Engineer: The surface this minibinder covers is a long, mostly helical face of ORF19, from Nitrosopumilaceae spindle-shaped virus.

The target sequence is: MAKRGLDIMSLIVHLLNQISQYEVGNIDKLPTVKEYKKLFNSLDFDEIDNFLRGCESHISSVQKTEHLVESQKKDICHNVLVLYKMAKPIATKKMKSRLMGDLKQ

The starting binder is: MKESKKESKKEDKKELIDELEKLIYAIEDWNKLKEKMLNVFEKELGKKGGKPSGKDDPKDRTKRRIEQLKQQIKESKKKIKEIEKIIEELEK

Co-folded model of the target and the binder:
């Protein structure tokens, strides 16, 4: 899989769909926490920041979707928050590394 | 059975509001970290002083990073306000 050719919003939707498919029993397992962290670590700072901001935008879009009932909106919001909370510590580490690199220059 | 389903829908609305509030807190926390990094960049820019010396000046990269952080924070604050409005509509 070519990471640089992957649209970040497409990645968000893919991960959410994977969680949804697991929840309804269509797949047997989800990636482990370690596998999610490996994925997020493979993103550079701009990409993982775009991931976090894409999650924010996706929540807004979902909440404005009139065809979804509130239980569906709640489930999507929860899953987005799970992904957000997993990515945020890694994004923090990458931001600090960028800052340290910039200051050395 | 019907009554149980109606109570489940009301509980789902309450749970949705709770999840949206947790998201706001997470975004605010991320913005606070960006603000801390912004302050560090601005202080380091002031310490180095002097004039820009050329087109690949490290101070110009730092200024661009500062502006990027400011814009990202502004956009996320705007998103928080949108989510807060959604919560208000749900609470009607």
């Amino acid at each position: 899989m070519a990471k640089r050719g992957l649209d970040i919003m497409s990645l968000i939707v893919h991960l959410l769909n994977q969680i949804s498919q697991y929840e309804v029993g269509n797949i047997d397992k989800l990636p482990t926490v370690k596998e999610y962290k490996k994925l997020f670590n493979s993103l550079d700072f701009d990409e993982i920041d775009n991931f976090l901001r894409g999650c924010e935008s996706h929540i807004s879009s979902v909440q404005k979707t009139e065809h979804l009932v509130e239980s569906q909106k709640k489930d999507i919001c929860h899953n987005v928050l799970v992904l957000y909370k997993m990515a945020k510590p890694i994004a923090t580490k990458k931001m600090k590394s960028r800052l340290m690199g910039d200051l050395k220059q | 059975m019907k009554e149980s389903k109606k109570e489940s829908k009301k509980e789902d609305k309450k749970e949705l509001i709770d999840e949206l509030e947790k998201l706001i807190y997470a975004i605010e926390d991320w913005n606070k970290l960006k603000e801390k990094m912004l302050n560090v960049f601005e202080k380091e820019l002031g310490k180095k002083g002097g004039k820009p010396s050329g087109k690949d000046d490290p101070k110009d990269r730092t200024k661009r990073r500062i502006e990027q952080l400011k814009q990202q924070i502004k956009e996320s604050k705007k998103k928080i306000k949108e989510i807060e409005k959604i919560i208000e509509e749900l609470e009607k």

How do they fit together?

Analyst: The binder's first helix runs from target Glu70 and Lys74, past Tyr84 and Met95, to Leu103. Its second helix returns along target Arg98, Asp49, Glu56 and Gln63. Every structure and change in binding here is a prediction, not a measurement.

Engineer: Call the best design so far the parent. Is a mutant with Glu19→Gln and Gln68→His a worse binder than the parent?

Analyst: Yes, it is predicted to bind worse. On the first helix, Gln19 keeps target His78 and adds Lys74 and Cys77. On the second, His68 loses faint contacts with target Asp46 and Arg98. Either edit could be responsible, and neither is kept.

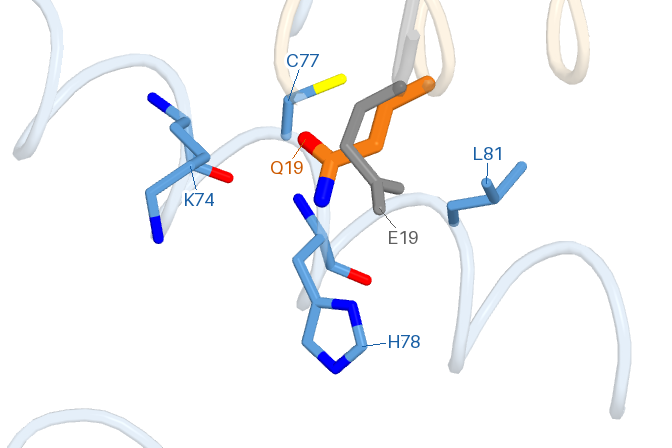
Glu19→Gln beside target Lys74, Cys77, His78 and Leu81, with the old side chain gray, the new one orange and target residues blue. Dashes in these pictures mark polar contacts in a single prediction; only those that persist from model to model count as bonds in the text.

Engineer: Would it bind better or worse after Phe41→Asp and Glu75→Pro?

Analyst: Worse, by prediction, so the parent stays. Phe41, on the first helix, rests against target Leu99 and Asp102, whereas aspartate only grazes Leu99. Pro75 loses a salt bridge to target Arg53 and may distort the second helix. Both could contribute.

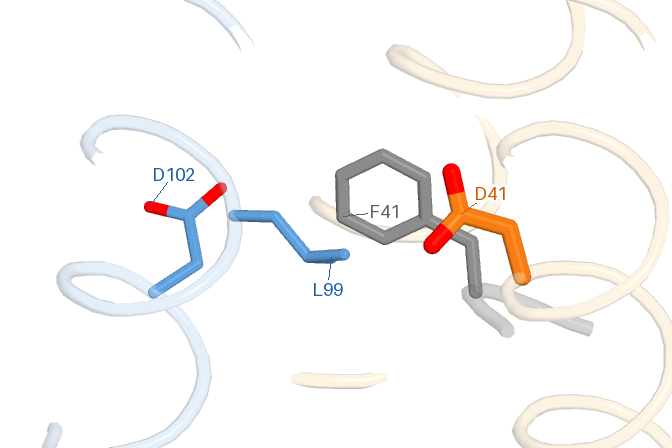
Phe41→Asp with target Leu99 and Asp102.

Engineer: What's the likely effect of Phe41→Tyr?

Analyst: A predicted gain in binding. The ring still lies against target Leu99 and Asp102, and the new hydroxyl hydrogen-bonds to Asp102. Tyrosine probably suits this spot because it serves both a nonpolar neighbour and an acidic one. This mutant becomes the parent.

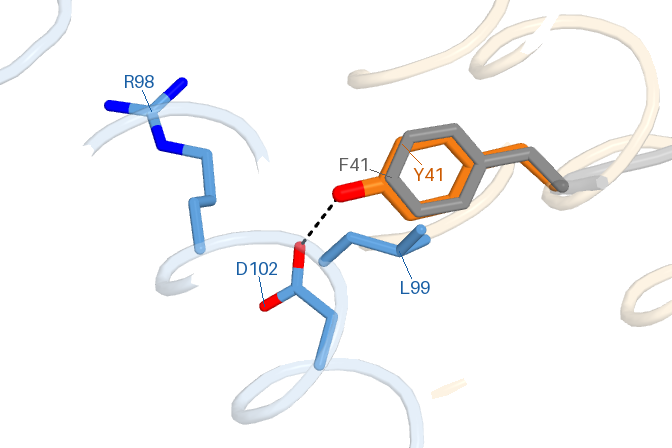
Phe41→Tyr with target Arg98, Leu99 and Asp102.

Engineer: How would you characterise the impact of Asp12→Val and Lys34→Glu on the bound state?

Analyst: Its modelled stability is about the same, so neither first-helix edit is kept. Val12 retains target Ser71 and adds Glu70. Lys34 pairs with target Asp49 but sits near the like-charged Arg53; glutamate pairs with Arg53 but sits near Asp49. Either charge seems to bring both attraction and repulsion.

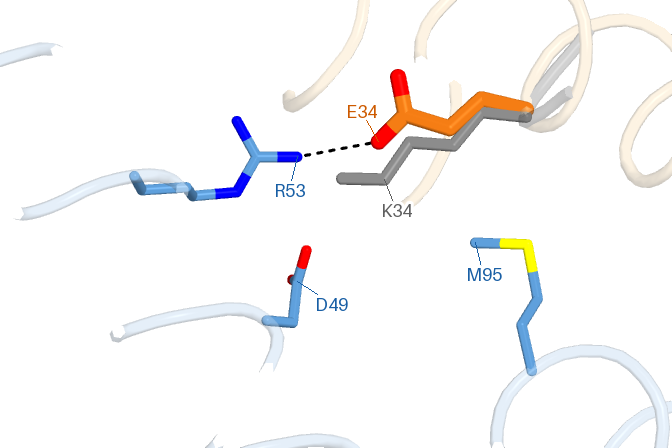
Lys34→Glu with target Asp49, Arg53 and Met95.

Engineer: So if I introduce Lys34→Phe and Lys79→Arg, does binding go down?

Analyst: Yes, predicted binding drops, and both are set aside. Phe34 touches target Phe45 and Met95 but gives up the Asp49 salt bridge. Arg79, on the second helix, stays against target Glu56 and Ser57 and gains a bridge to Glu56. Position 34 may prefer a charged side chain, though the edits aren't separated.

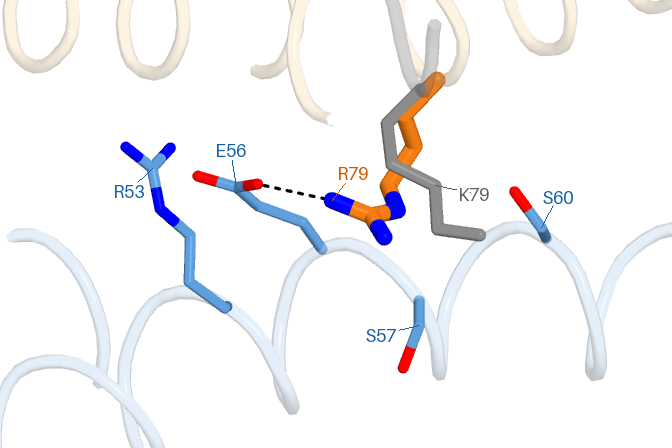
Lys79→Arg with target Arg53, Glu56, Ser57 and Ser60.

Engineer: If Asp29→Asn were the only difference from the parent, would binding remain the same?

Analyst: Yes, it is expected to stay about the same. Midway along the first helix, a salt bridge to target Lys88 dwindles to a glancing touch. Water may compete for those charges, leaving the pair worth little. Asp29 stays.

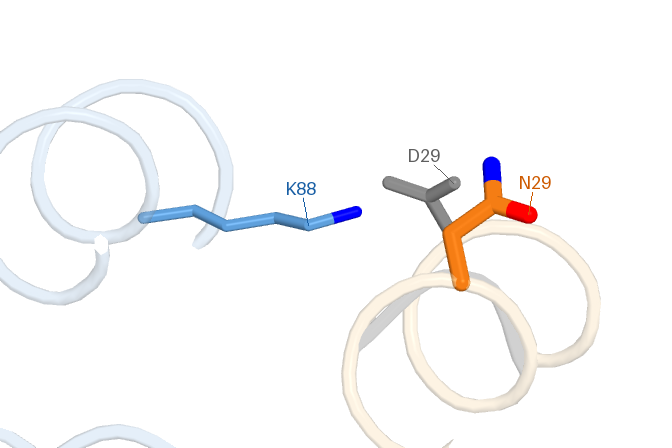
Asp29→Asn with target Lys88.

Engineer: Is it a worse binder after Glu15→Gln and Trp30→Leu?

Analyst: No, computed binding is similar, and the parent stands. Gln15, early in the first helix, touches target Lys74 without the former salt bridge. Trp30, mid-helix, nestles among target Phe45, Leu52, Lys88, Ala91, Thr92 and Met95 and hydrogen-bonds to Asp49, while leucine reaches only Tyr84 and Lys88. The contacts don't explain this tolerance.

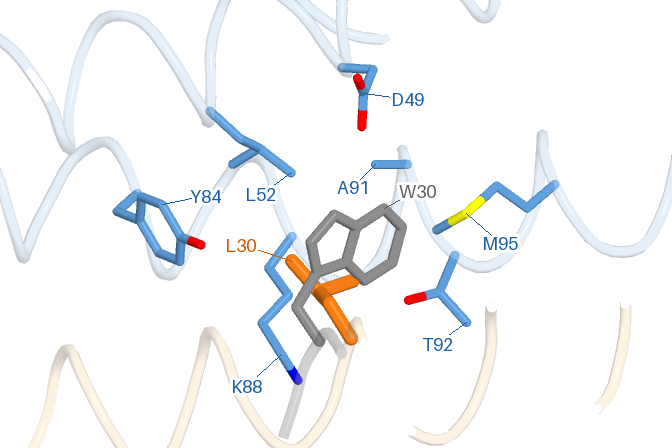
Trp30→Leu with target Asp49, Leu52, Tyr84, Lys88, Ala91, Thr92 and Met95.

Engineer: Would it bind better or worse after Trp30→Leu alone?

Analyst: Neither, the prediction is similar. Here leucine touches only target Met95, while binder Asp12 gains a salt bridge to target Lys74. Tryptophan stays, but its broad contacts apparently overstate its importance.

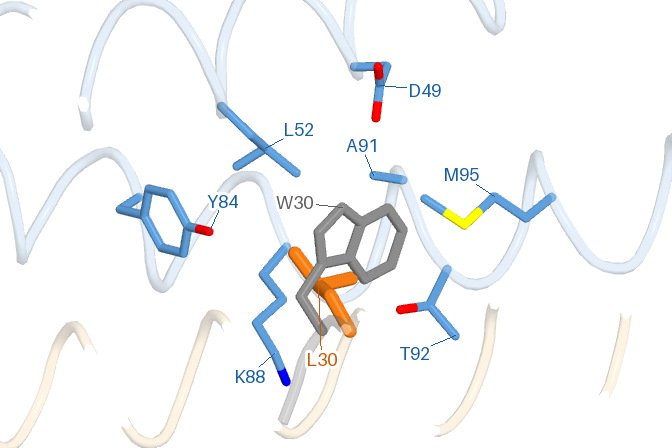
Trp30→Leu amid target Asp49, Leu52, Tyr84, Lys88, Ala91, Thr92 and Met95.

Engineer: What's the likely effect of Leu16→Asp and Ile27→Thr?

Analyst: No real change is predicted, so neither first-helix edit carries forward. Asp16 keeps target Lys74, loses Lys73 and approaches the like-charged Glu70. Thr27 meets target Glu56 as isoleucine does. New contacts elsewhere, including a hydrogen bond from the binder's Ala26 backbone to target Lys88, may compensate.

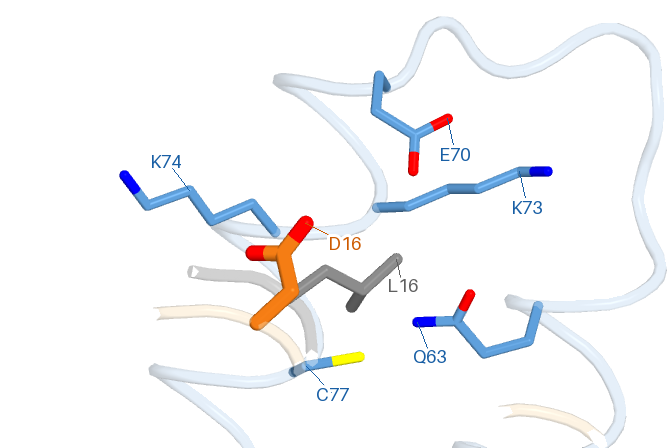
Leu16→Asp with target Gln63, Glu70, Lys73, Lys74 and Cys77.

Engineer: How does Glu15→Ser affect the bound state?

Analyst: Its computed stability is essentially unaltered. Serine still touches target Lys74 but cannot form the salt bridge. As with glutamine here, that suggests the charge is dispensable. The parent is unchanged.

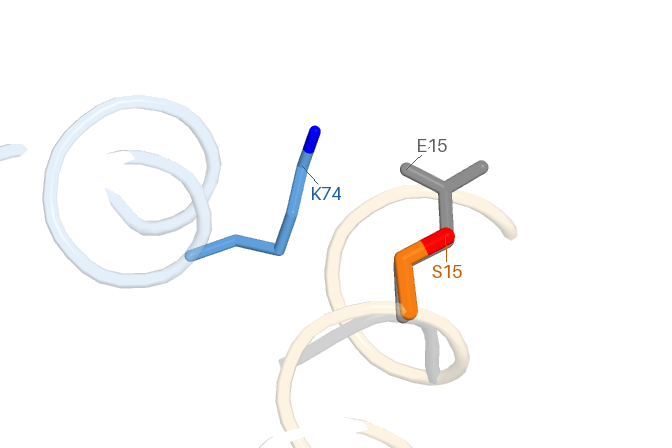
Glu15→Ser with target Lys74.

Engineer: If I introduce Trp30→Phe and Gln68→Lys, does binding go down?

Analyst: No, it is predicted to hold steady. The smaller ring keeps target Leu52, Lys88, Ala91 and Met95 but loses Phe45, Thr92 and the Asp49 hydrogen bond. Lys68 loses the hydrogen bond that this parent's glutamine makes to target Asp46. Neither bond seems essential, and neither edit is adopted.

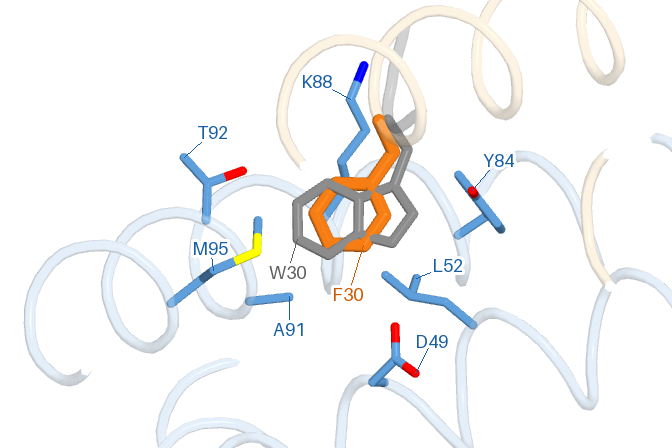
Trp30→Phe with target Asp49, Leu52, Tyr84, Lys88, Ala91, Thr92 and Met95.

Engineer: If Glu19→Ile and Pro58→Arg were the only differences, would binding remain the same?

Analyst: No, it is predicted to increase. Ile19 trades a hydrogen bond to target His78 for packing across Lys74, Cys77, His78 and Leu81, a patch that plausibly suits a nonpolar side chain. Arg58, early in the second helix, keeps proline's contact with target Gln105 and hydrogen-bonds to the backbone of Leu103. Neither edit can take sole credit. Both join Tyr41 in the new parent.

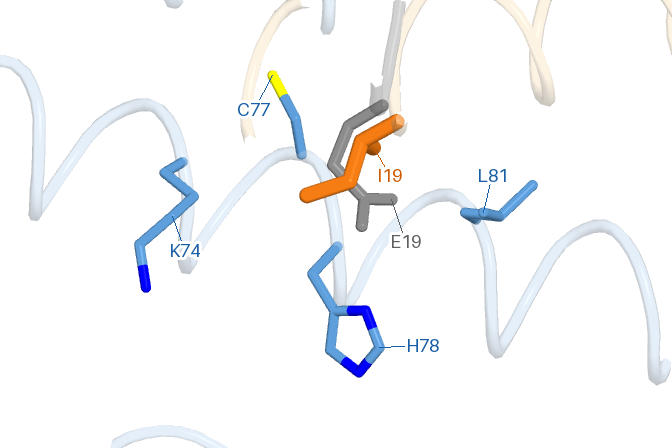
Glu19→Ile with target Lys74, Cys77, His78 and Leu81.

Engineer: Is the Asp12→Glu mutant a worse binder than that parent?

Analyst: No, it is expected to bind about the same. The longer acid keeps target Ser71 but loses Lys74, salt bridge included. Pairing with that lysine again appears to matter little. Asp12 remains.

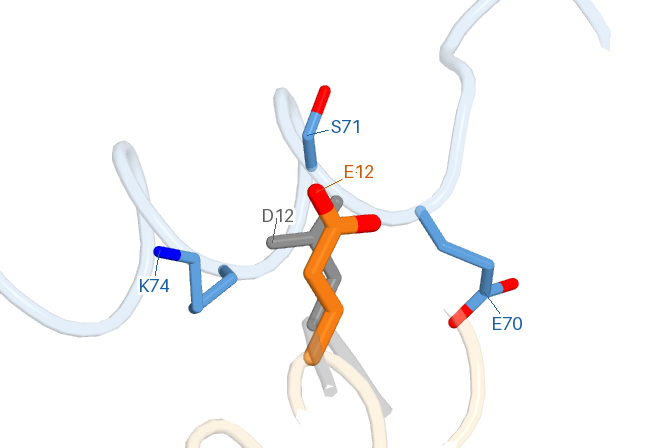
Asp12→Glu with target Glu70, Ser71 and Lys74.

Engineer: Would it bind better or worse after Leu23→Ile and Lys48→Leu?

Analyst: Neither, modelled binding is similar, so the parent stays. On the first helix, Ile23 keeps target Ile59 and Leu81 and adds Cys77, while binder Ile19 loses target Leu81, perhaps an even exchange. Position 48, in the binder's loop, has no lasting target contact either way.

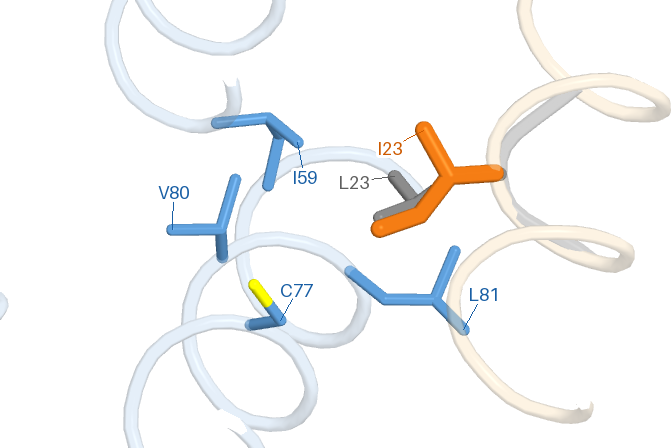
Leu23→Ile with target Ile59, Cys77, Val80 and Leu81.

Engineer: What's the likely effect of Leu20→Asp?

Analyst: Likely no real change in predicted binding. This first-helix leucine only brushes target Ile59 and Cys77, and aspartate hydrogen-bonds to Gln63 instead. Packing lost elsewhere, including binder Leu23 against target Leu81, may offset that. Leu20 is retained.

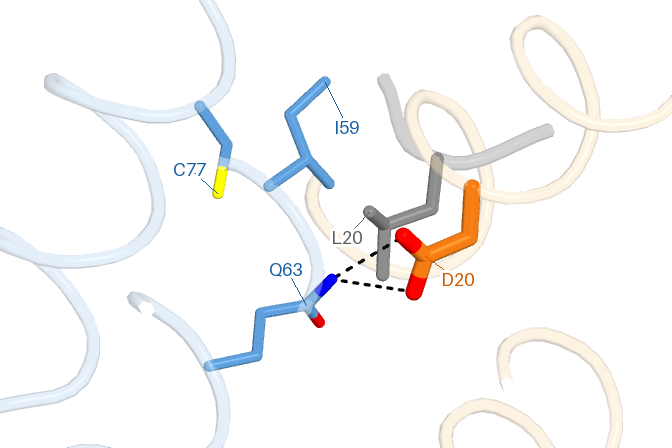
Leu20→Asp with target Ile59, Gln63 and Cys77.

Engineer: What do Met37→Ser and Glu44→Gln do to the bound state?

Analyst: It is computed to be about as stable, and neither is kept. Late in the first helix, Met37 spans target Phe45, Met95, Arg98 and Leu99, whereas serine reaches only Met95. Gln44 preserves the contact with target Leu103. The contacts don't show why the lost packing is tolerated.

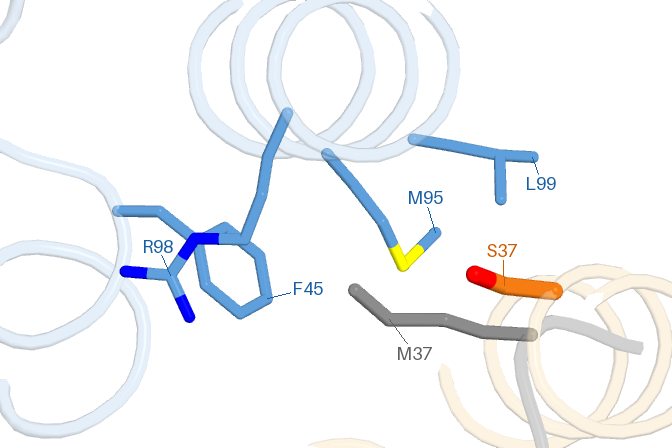
Met37→Ser with target Phe45, Met95, Arg98 and Leu99.

Engineer: Which design comes out best overall?

Analyst: The one carrying Glu19→Ile, Phe41→Tyr and Pro58→Arg. It is predicted to bind far better than the start, with a confidently modelled interface.

Its sequence is: MKESKKESKKEDKKELIDILEKLIYAIEDWNKLKEKMLNVYEKELGKKGGKPSGKDDRKDRTKRRIEQLKQQIKESKKKIKEIEKIIEELEK

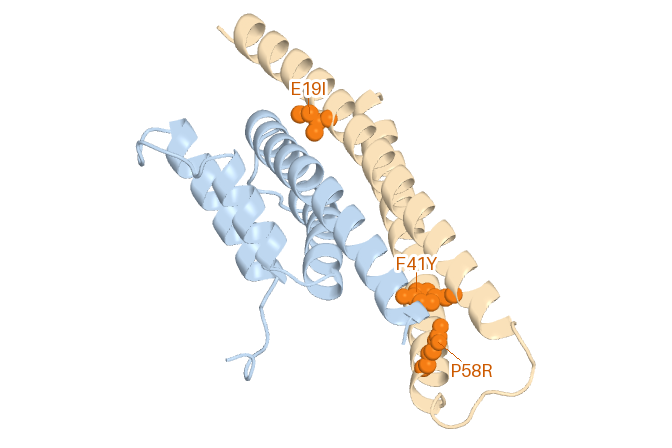
The whole final complex, with the target pale blue, the binder pale orange and the side chains that differ from the start as orange spheres.

Engineer: So what does this target want from a binder?

Analyst: The predictions most clearly favor tyrosine at binder position 41, with its ring against target Leu99 and its hydroxyl bonded to Asp102. They also favor, as a pair, a branched nonpolar side chain at 19 facing target Cys77, His78 and Leu81, and arginine at 58 reaching the backbone of target Leu103.

Between those ends, binder Leu23, Trp30 and Met37 cover nonpolar surface, though smaller residues are tolerated at 30 and 37. Binder Arg61 and Arg65 form salt bridges to target Asp102, but no edit tests them. Bridges to target Lys74 and Lys88 appear individually optional.

The predictions disfavor aspartate at 41 with proline at 75, phenylalanine at 34 with arginine at 79, and glutamine at 19 with histidine at 68. Those verdicts apply to pairs, so the cautious reading is to keep the ring at 41, keep a charge at 34 and avoid proline in the middle of the second helix.